Side-chain choices in a minibinder against TnpB

The surface covered by the binder was the edge of a beta sheet, together with neighboring loops and helices, on the bacterial IS66 family insertion sequence element accessory protein TnpB. It offered backbone hydrogen bonds, hydrophobic patches and several acidic side chains.

The target sequence was: MIVPFQAVKIVIATKPVDFRKGHDGLAAYVEKELGLKAHSGIVVVFRAKRADRIKILVWDGNGLVLTYKRLEAGKFAWPAIKDGVMRLSKAQFEALFEGLDWRRVHGRRVRPPLLTE

The 73-residue starting binder was: SPNPDLEIEVKRRKNRVQIRITDRKKKTRLIIDFRSDGGRPVSIKRALRAALRFGPFGDNRKQAIEAVRKAFQ

The two are predicted to dock like this:
Amino acid sequence: MIVPFQAVKIVIATKPVDFRKGHDGLAAYVEKELGLKAHSGIVVVFRAKRADRIKILVWDGNGLVLTYKRLEAGKFAWPAIKDGVMRLSKAQFEALFEGLDWRRVHGRRVRPPLLTE
Amino acid sequence: SPNPDLEIEVKRRKNRVQIRITDRKKKTRLIIDFRSDGGRPVSIKRALRAALRFGPFGDNRKQAIEAVRKAFQ
């Protein structure tokens, strides 16, 4: 998993996005729609309208890395779809990525949900 | 020997590398798509780090390393 090993911030963009967007389109979405810095090293997870696939965008210091994962069976567990983002712990992200129910995973430093609920 | 349930394909261009992983046992498809800013080549070190971190390789580390190195030959 391309996640910087230190104090990395991981968020879910809860609203589905158009997966025809590539590196630049998703980076623009992060900045314009989510109000976040796409080149800060923040890890942003997106979902397609179909819940069987995700994209993950991160700046690794040298360029954008865009990871796509599709499940042939099942769906990614997902929070309520609202404006903005929801923060995940590293353990929650790893569970999400493996197609497990990350909502049952207790994060080390649990933070309140963002006001976009 | 290589894990027959993992199909790994690496496509390389000057400033972009795409690693495609099909896992027949878990029935998942993973694509890791790297670009370098400013048109610079994607380094083999960066590609290896990503493949080993994102891929479901665990015990299949040698298979992932070989696939990446072959693409950079």
């Amino acid at each position: 998993m391309i996640v910087p090993f230190q104090a990395v911030k991981i968020v879910i963009a809860t609203k589905p996005v158009d997966f025809r967007k590539g590196h630049d389109g998703l980076a623009a979405y992060v900045e314009k729609e989510l109000g976040l810095k796409a080149h800060s090293g923040i890890v942003v997870v997106f979902r397609a309208k179909r819940a069987d696939r995700i994209k993950i965008l991160v700046w690794d210091g040298n360029g954008l890395v865009l990871t796509y994962k599709r499940l042939e069976a099942g769906k990614f567990a997902w929070p309520a779809i609202k404006d903005g983002v929801m923060r995940l712990s590293k353990a929650q992200f790893e569970a999400l990525f493996e197609g497990l129910d990350w909502r049952r995973v207790h994060g080390r430093r649990v933070r309140p949900p963002l006001l976009t609920e | 020997s290589p894990n027959p349930d993992l199909e790994i394909e690496v496509k390389r261009r000057k400033n972009r590398v795409q690693i495609r992983i099909t896992d027949r046992k878990k029935k998942t498809r993973l694509i890791i798509d790297f670009r370098s800013d400013g048109g610079r080549p994607v380094s083999i070190k960066r590609a290896l780090r990503a493949a080993l971190r994102f891929g479901p390789f665990g015990d299949n580390r040698k298979q992932a390393i070989e696939a990446v190195r072959k693409a950079f030959q």

All structures and effects on binding were computed, so they are plausible estimates and not measurements.

The binder's third strand paired with the target's backbone at Leu64, Leu66, Tyr68, Arg70 and Glu72. Binder Leu30 and Phe54 rested on target Phe97, while binder Lys26, Arg35 and Arg46 formed salt bridges with target Glu98, Asp24 and Asp60, respectively. Each mutant was made from the running best, initially this design, and compared with it.

The first mutant, with glutamate in place of the binder's Asp33, scored below the start. In the third strand, aspartate had touched target His23 and Leu66 and made backbone hydrogen bonds to both. Glutamate kept the bonds and the charge but no longer packed against Leu66, suggesting that its extra length fitted less well.

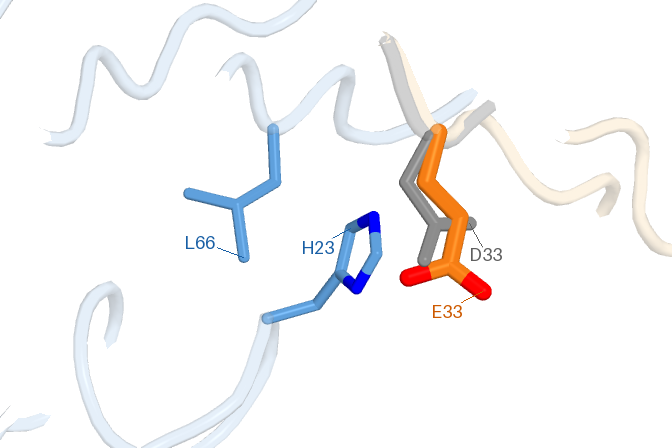
Glutamate (orange) in place of binder Asp33 (gray), with target His23 and Leu66 (blue). In every panel, a dashed line is a polar contact in that particular model; a bond that most other predictions lack is treated as absent in the text.

With glutamine in place of Arg29, on the same binder strand, predicted binding was essentially unchanged. The mutation removed a positive charge near target Arg70 and preserved the backbone bond to it. That repulsion apparently cost little, and arginine stayed.

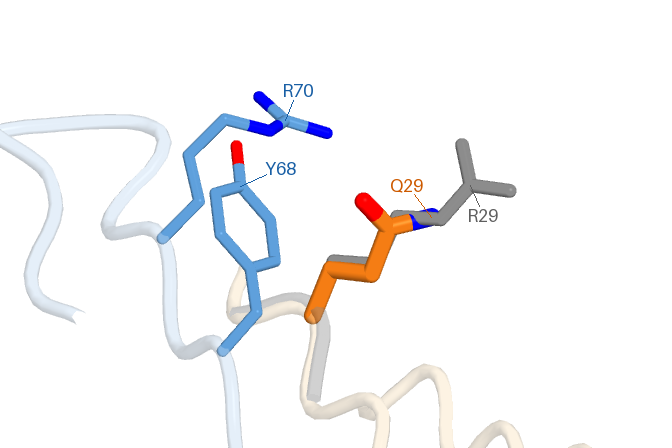
Glutamine in place of binder Arg29, with target Tyr68 and Arg70.

Asparagine in place of binder Asp33 gave a much poorer predicted binder. Similar in size but neutral, it kept both backbone bonds yet lost the packing against target His23 and Leu66. Nearby, binder Arg35 lost its contact with His23 and its backbone bond to target Leu64. Size alone seemed insufficient here.

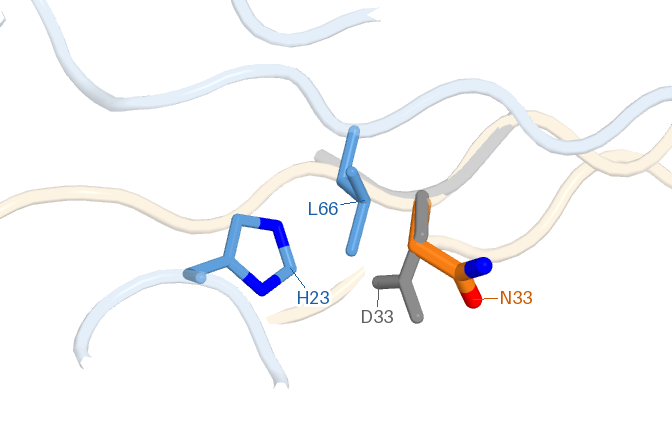
Asparagine in place of binder Asp33, with target His23 and Leu66.

Leucine in place of Ile32, also in the binder's third strand, scored about level with the start. Isoleucine had only grazed target Val65, Leu66 and Thr67, whereas its isomer settled against Thr67. The added contact brought no evident benefit, and the mutation was not kept.

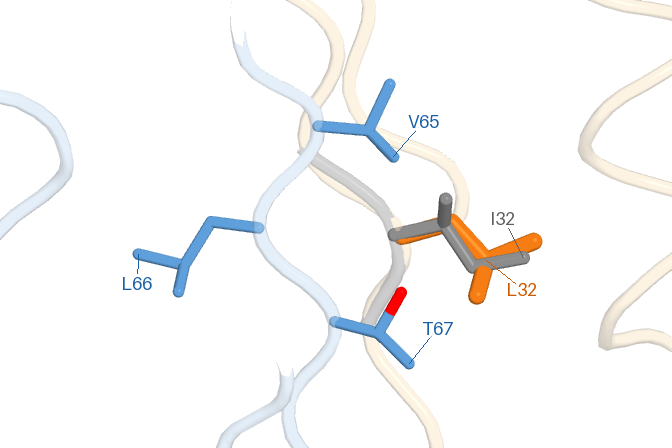
Leucine in place of binder Ile32, with target Val65, Leu66 and Thr67.

Threonine in place of binder Asp33 was computed to be unfavorable. This neutral, branched residue retained the backbone bonds and the contact with target His23, but not the packing against target Leu66. Binder Arg35 also lost its backbone bond to target Leu64, and new contacts elsewhere apparently did not compensate.

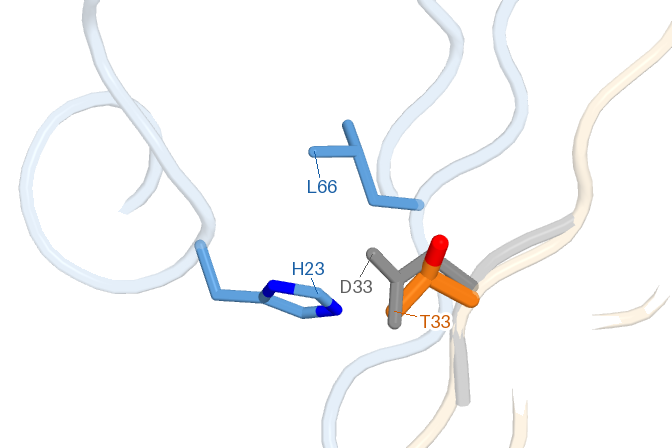
Threonine in place of binder Asp33, with target His23 and Leu66.

Methionine in place of Arg16, in the binder's second strand, was expected to reduce affinity greatly. Arginine had only brushed target His23, and methionine made no lasting target contact. Binder Arg46 stopped packing against target Asp60, but these small changes hardly explained so large an effect.

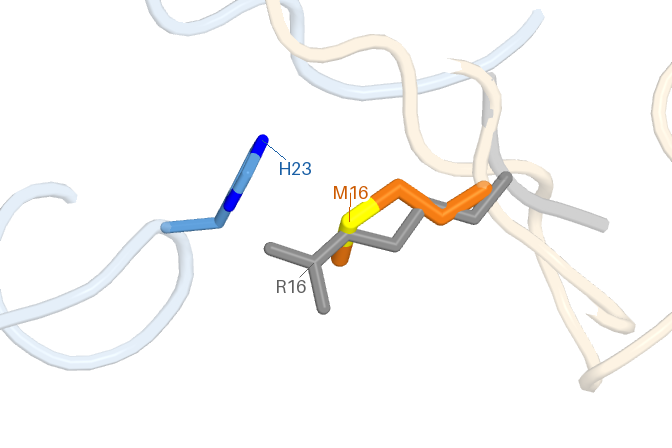
Methionine in place of binder Arg16, with target His23.

A mutant with alanine in place of the binder's third-strand Arg35 scored far below the start. The backbone bond to target Leu64 survived, but a methyl group replaced neither the salt bridge to target Asp24 nor the packing against target His23, which probably accounted for much of the loss. Binder Asp37 also lost its backbone bond to target Asn62.

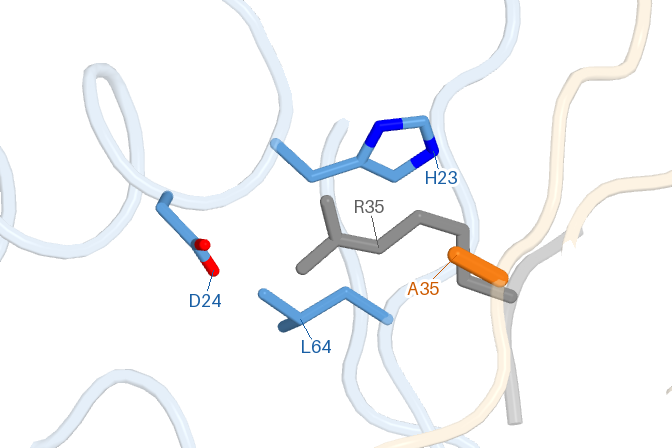
Alanine in place of binder Arg35, with target His23, Asp24 and Leu64.

With lysine in place of binder Arg35, predicted binding was improved. Also long and positive, lysine preserved the contacts with target His23, Asp24 and Leu64. Binder Phe34 shifted from target Val65 to Asn62 and Gly63, binder Leu30 reached target Thr67, and binder Arg46 let go of target Asp60. These mixed changes offered no single explanation. This mutant became the running best.

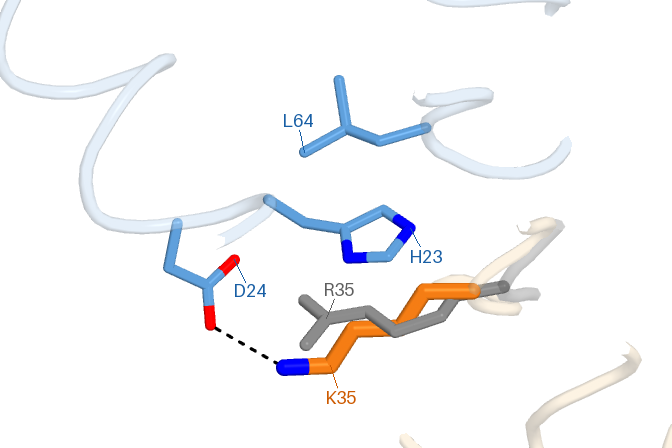
Lysine in place of binder Arg35, with target His23, Asp24 and Leu64.

Lysine in place of binder Arg16 scored far below the new running best. The faint contact with target His23 disappeared, and binder Phe34 traded target Asn62 for Asp60 and Val65. The contacts left the cause unclear, but positive charge alone was evidently not enough.

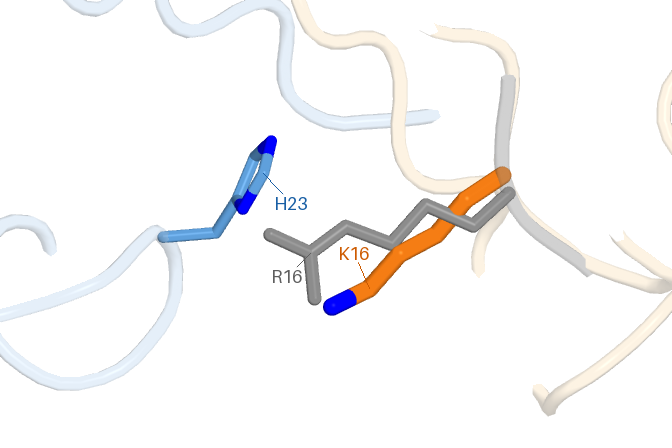
Lysine in place of binder Arg16, with target His23.

Asparagine in place of binder Lys35 was computed to be strongly unfavorable. It still touched target His23 and even added a hydrogen bond to the backbone of target Leu64, but the salt bridge to target Asp24 was gone. As with alanine, this pointed to a need for a positive charge with enough reach.

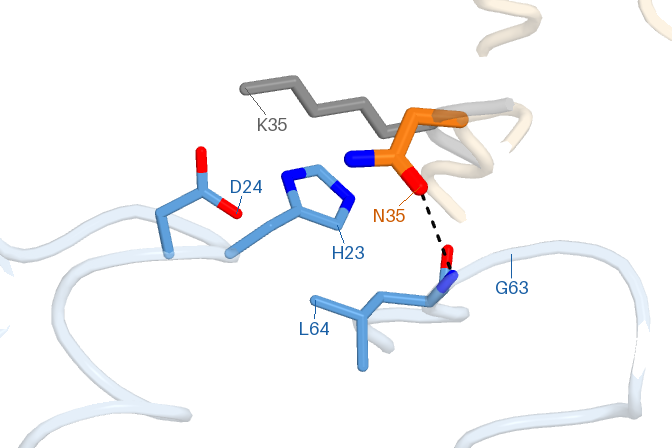
Asparagine in place of binder Lys35, with target His23, Asp24, Gly63 and Leu64.

Tyrosine in place of binder Arg16 made a far poorer predicted binder. Its ring lay against target His23, which arginine had scarcely reached, while binder Phe34 and Arg46 lost interactions with target Asn62. Since methionine and lysine had fared similarly, arginine may have had a role the target contacts did not reveal, perhaps supporting the binder's own fold.

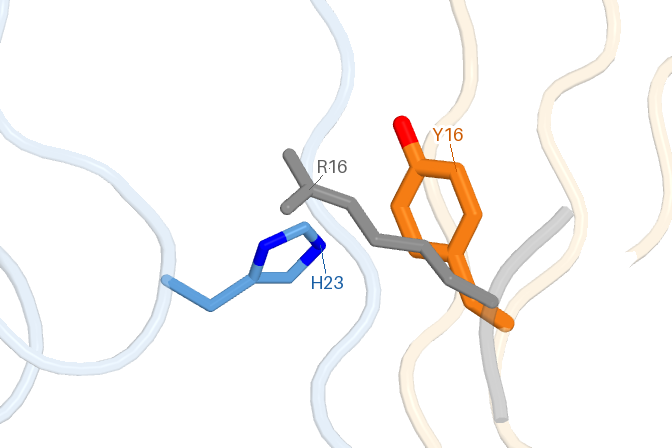
Tyrosine in place of binder Arg16, with target His23.

Glutamate in place of binder Asp33, now alongside Lys35, sharply reduced predicted binding. Like aspartate in the running best, it touched target His23 and made backbone bonds to His23 and Leu66. Binder Phe34, however, came away from target Asn62 and Gly63, so the longer side chain may have disturbed its neighbor.

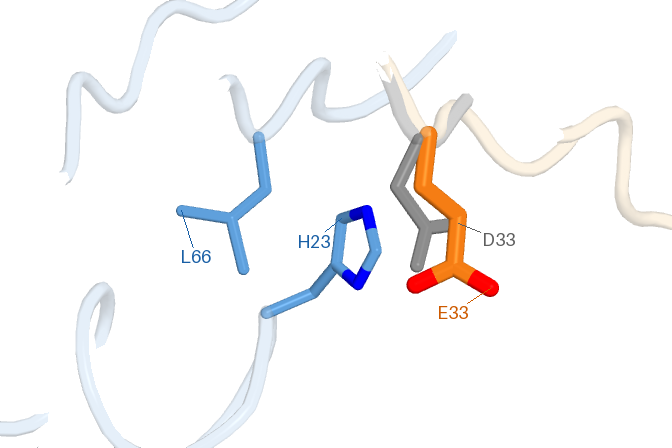
Glutamate in place of binder Asp33, with target His23 and Leu66.

On the same background, asparagine in place of binder Asp33 scored far below the running best. The backbone bonds again held while packing against target His23 was lost, and binder Phe34 and Arg46 lost interactions with target Asn62. An amide seemed a poor substitute for the carboxylate.

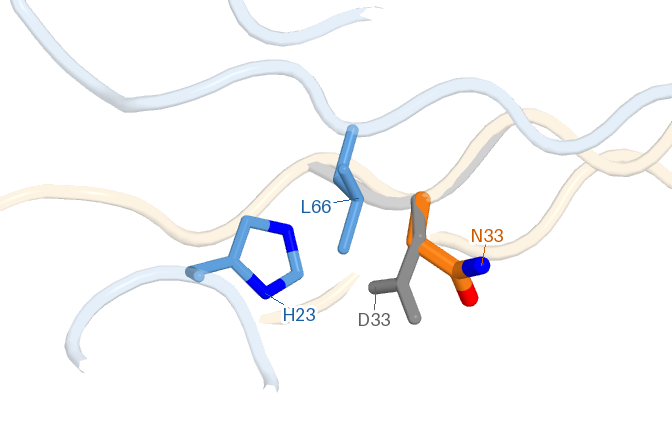
Asparagine in place of binder Asp33, with target His23 and Leu66.

Valine in place of binder Asp33 was expected to reduce affinity substantially. Valine generally suits strands, and it kept the interactions with target His23 and Leu66, so the contacts did not explain the result. Taken together, the substitutions suggested that this position needed both aspartate's short length and its charge.

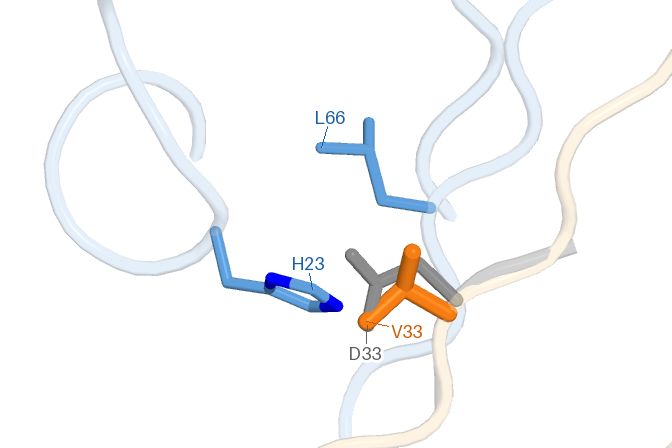
Valine in place of binder Asp33, with target His23 and Leu66.

Asparagine in place of Ser36, in the binder's third strand, gave a poorer predicted binder. Both residues only skimmed target Asn62 and Gly63. Binder Phe34 moved from those two to target Val65, and binder Arg46 exchanged a hydrogen bond with Asn62 for a salt bridge with target Asp60. The larger side chain perhaps unsettled the fit at this turn.

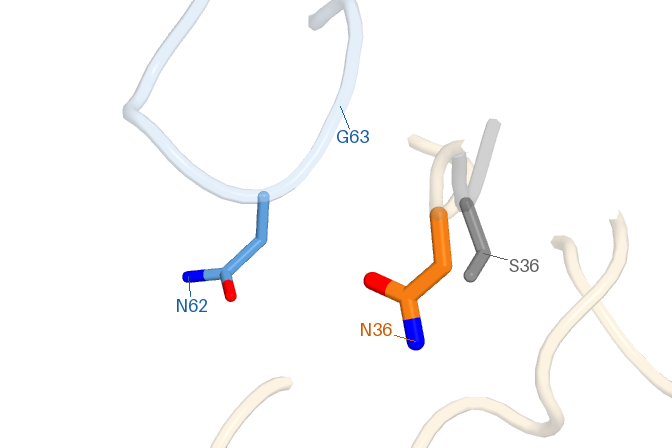
Asparagine in place of binder Ser36, with target Asn62 and Gly63.

Arginine in place of Phe57, in a binder loop, was expected to enhance affinity. Phenylalanine had made no consistent target contact, whereas arginine formed a salt bridge with Glu94 on a target helix. Binder Arg46 also regained its packing and salt bridge with target Asp60, although binder Leu30 left target Thr67. The added charge pairing plausibly explained the gain, and the mutation was kept.

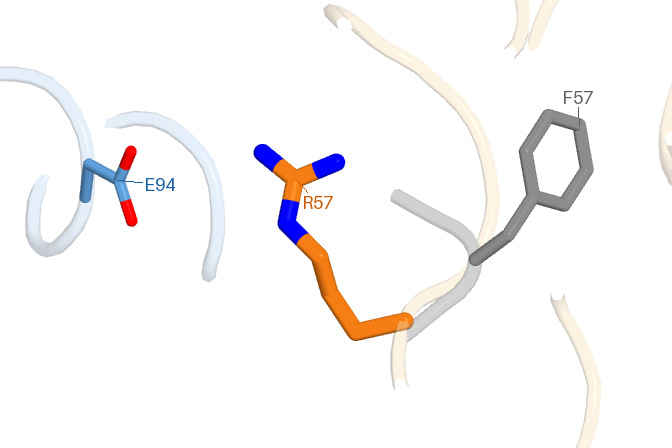
Arginine in place of binder Phe57, with target Glu94 and the old binder overlaid on the new pose.

The best design overall thus carried lysine in place of Arg35 and arginine in place of Phe57. It scored far above the start, and its interface was predicted with confidence.

Its sequence was: SPNPDLEIEVKRRKNRVQIRITDRKKKTRLIIDFKSDGGRPVSIKRALRAALRFGPRGDNRKQAIEAVRKAFQ

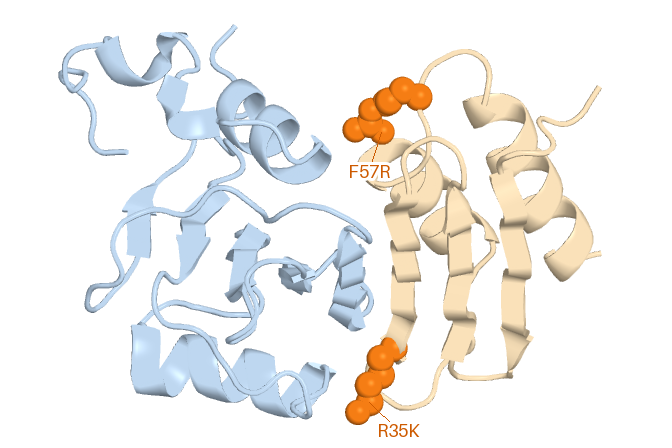
The final complex, with the target pale blue, the binder pale orange, and binder Lys35 and Arg57 as orange spheres.

For this target, the predictions favored a binder strand paired along the sheet edge, with positive side chains reaching the surrounding acids. Binder position 35 needed a long cationic residue for target Asp24, preferably lysine, and position 57 benefited from arginine facing target Glu94. Aspartate at binder position 33 and arginine at 16 outscored every replacement tried, for reasons the contacts did not settle. Binder Leu30, Phe34 and Phe54 supplied hydrophobic packing, and Lys26 and Arg46 further salt bridges, although none of these was varied.

Binder positions 29 and 32 each tolerated the one alternative tried. The predictions argued against short neutral residues at 35, longer or uncharged ones at 33, asparagine at 36, and giving up Arg16, even for lysine.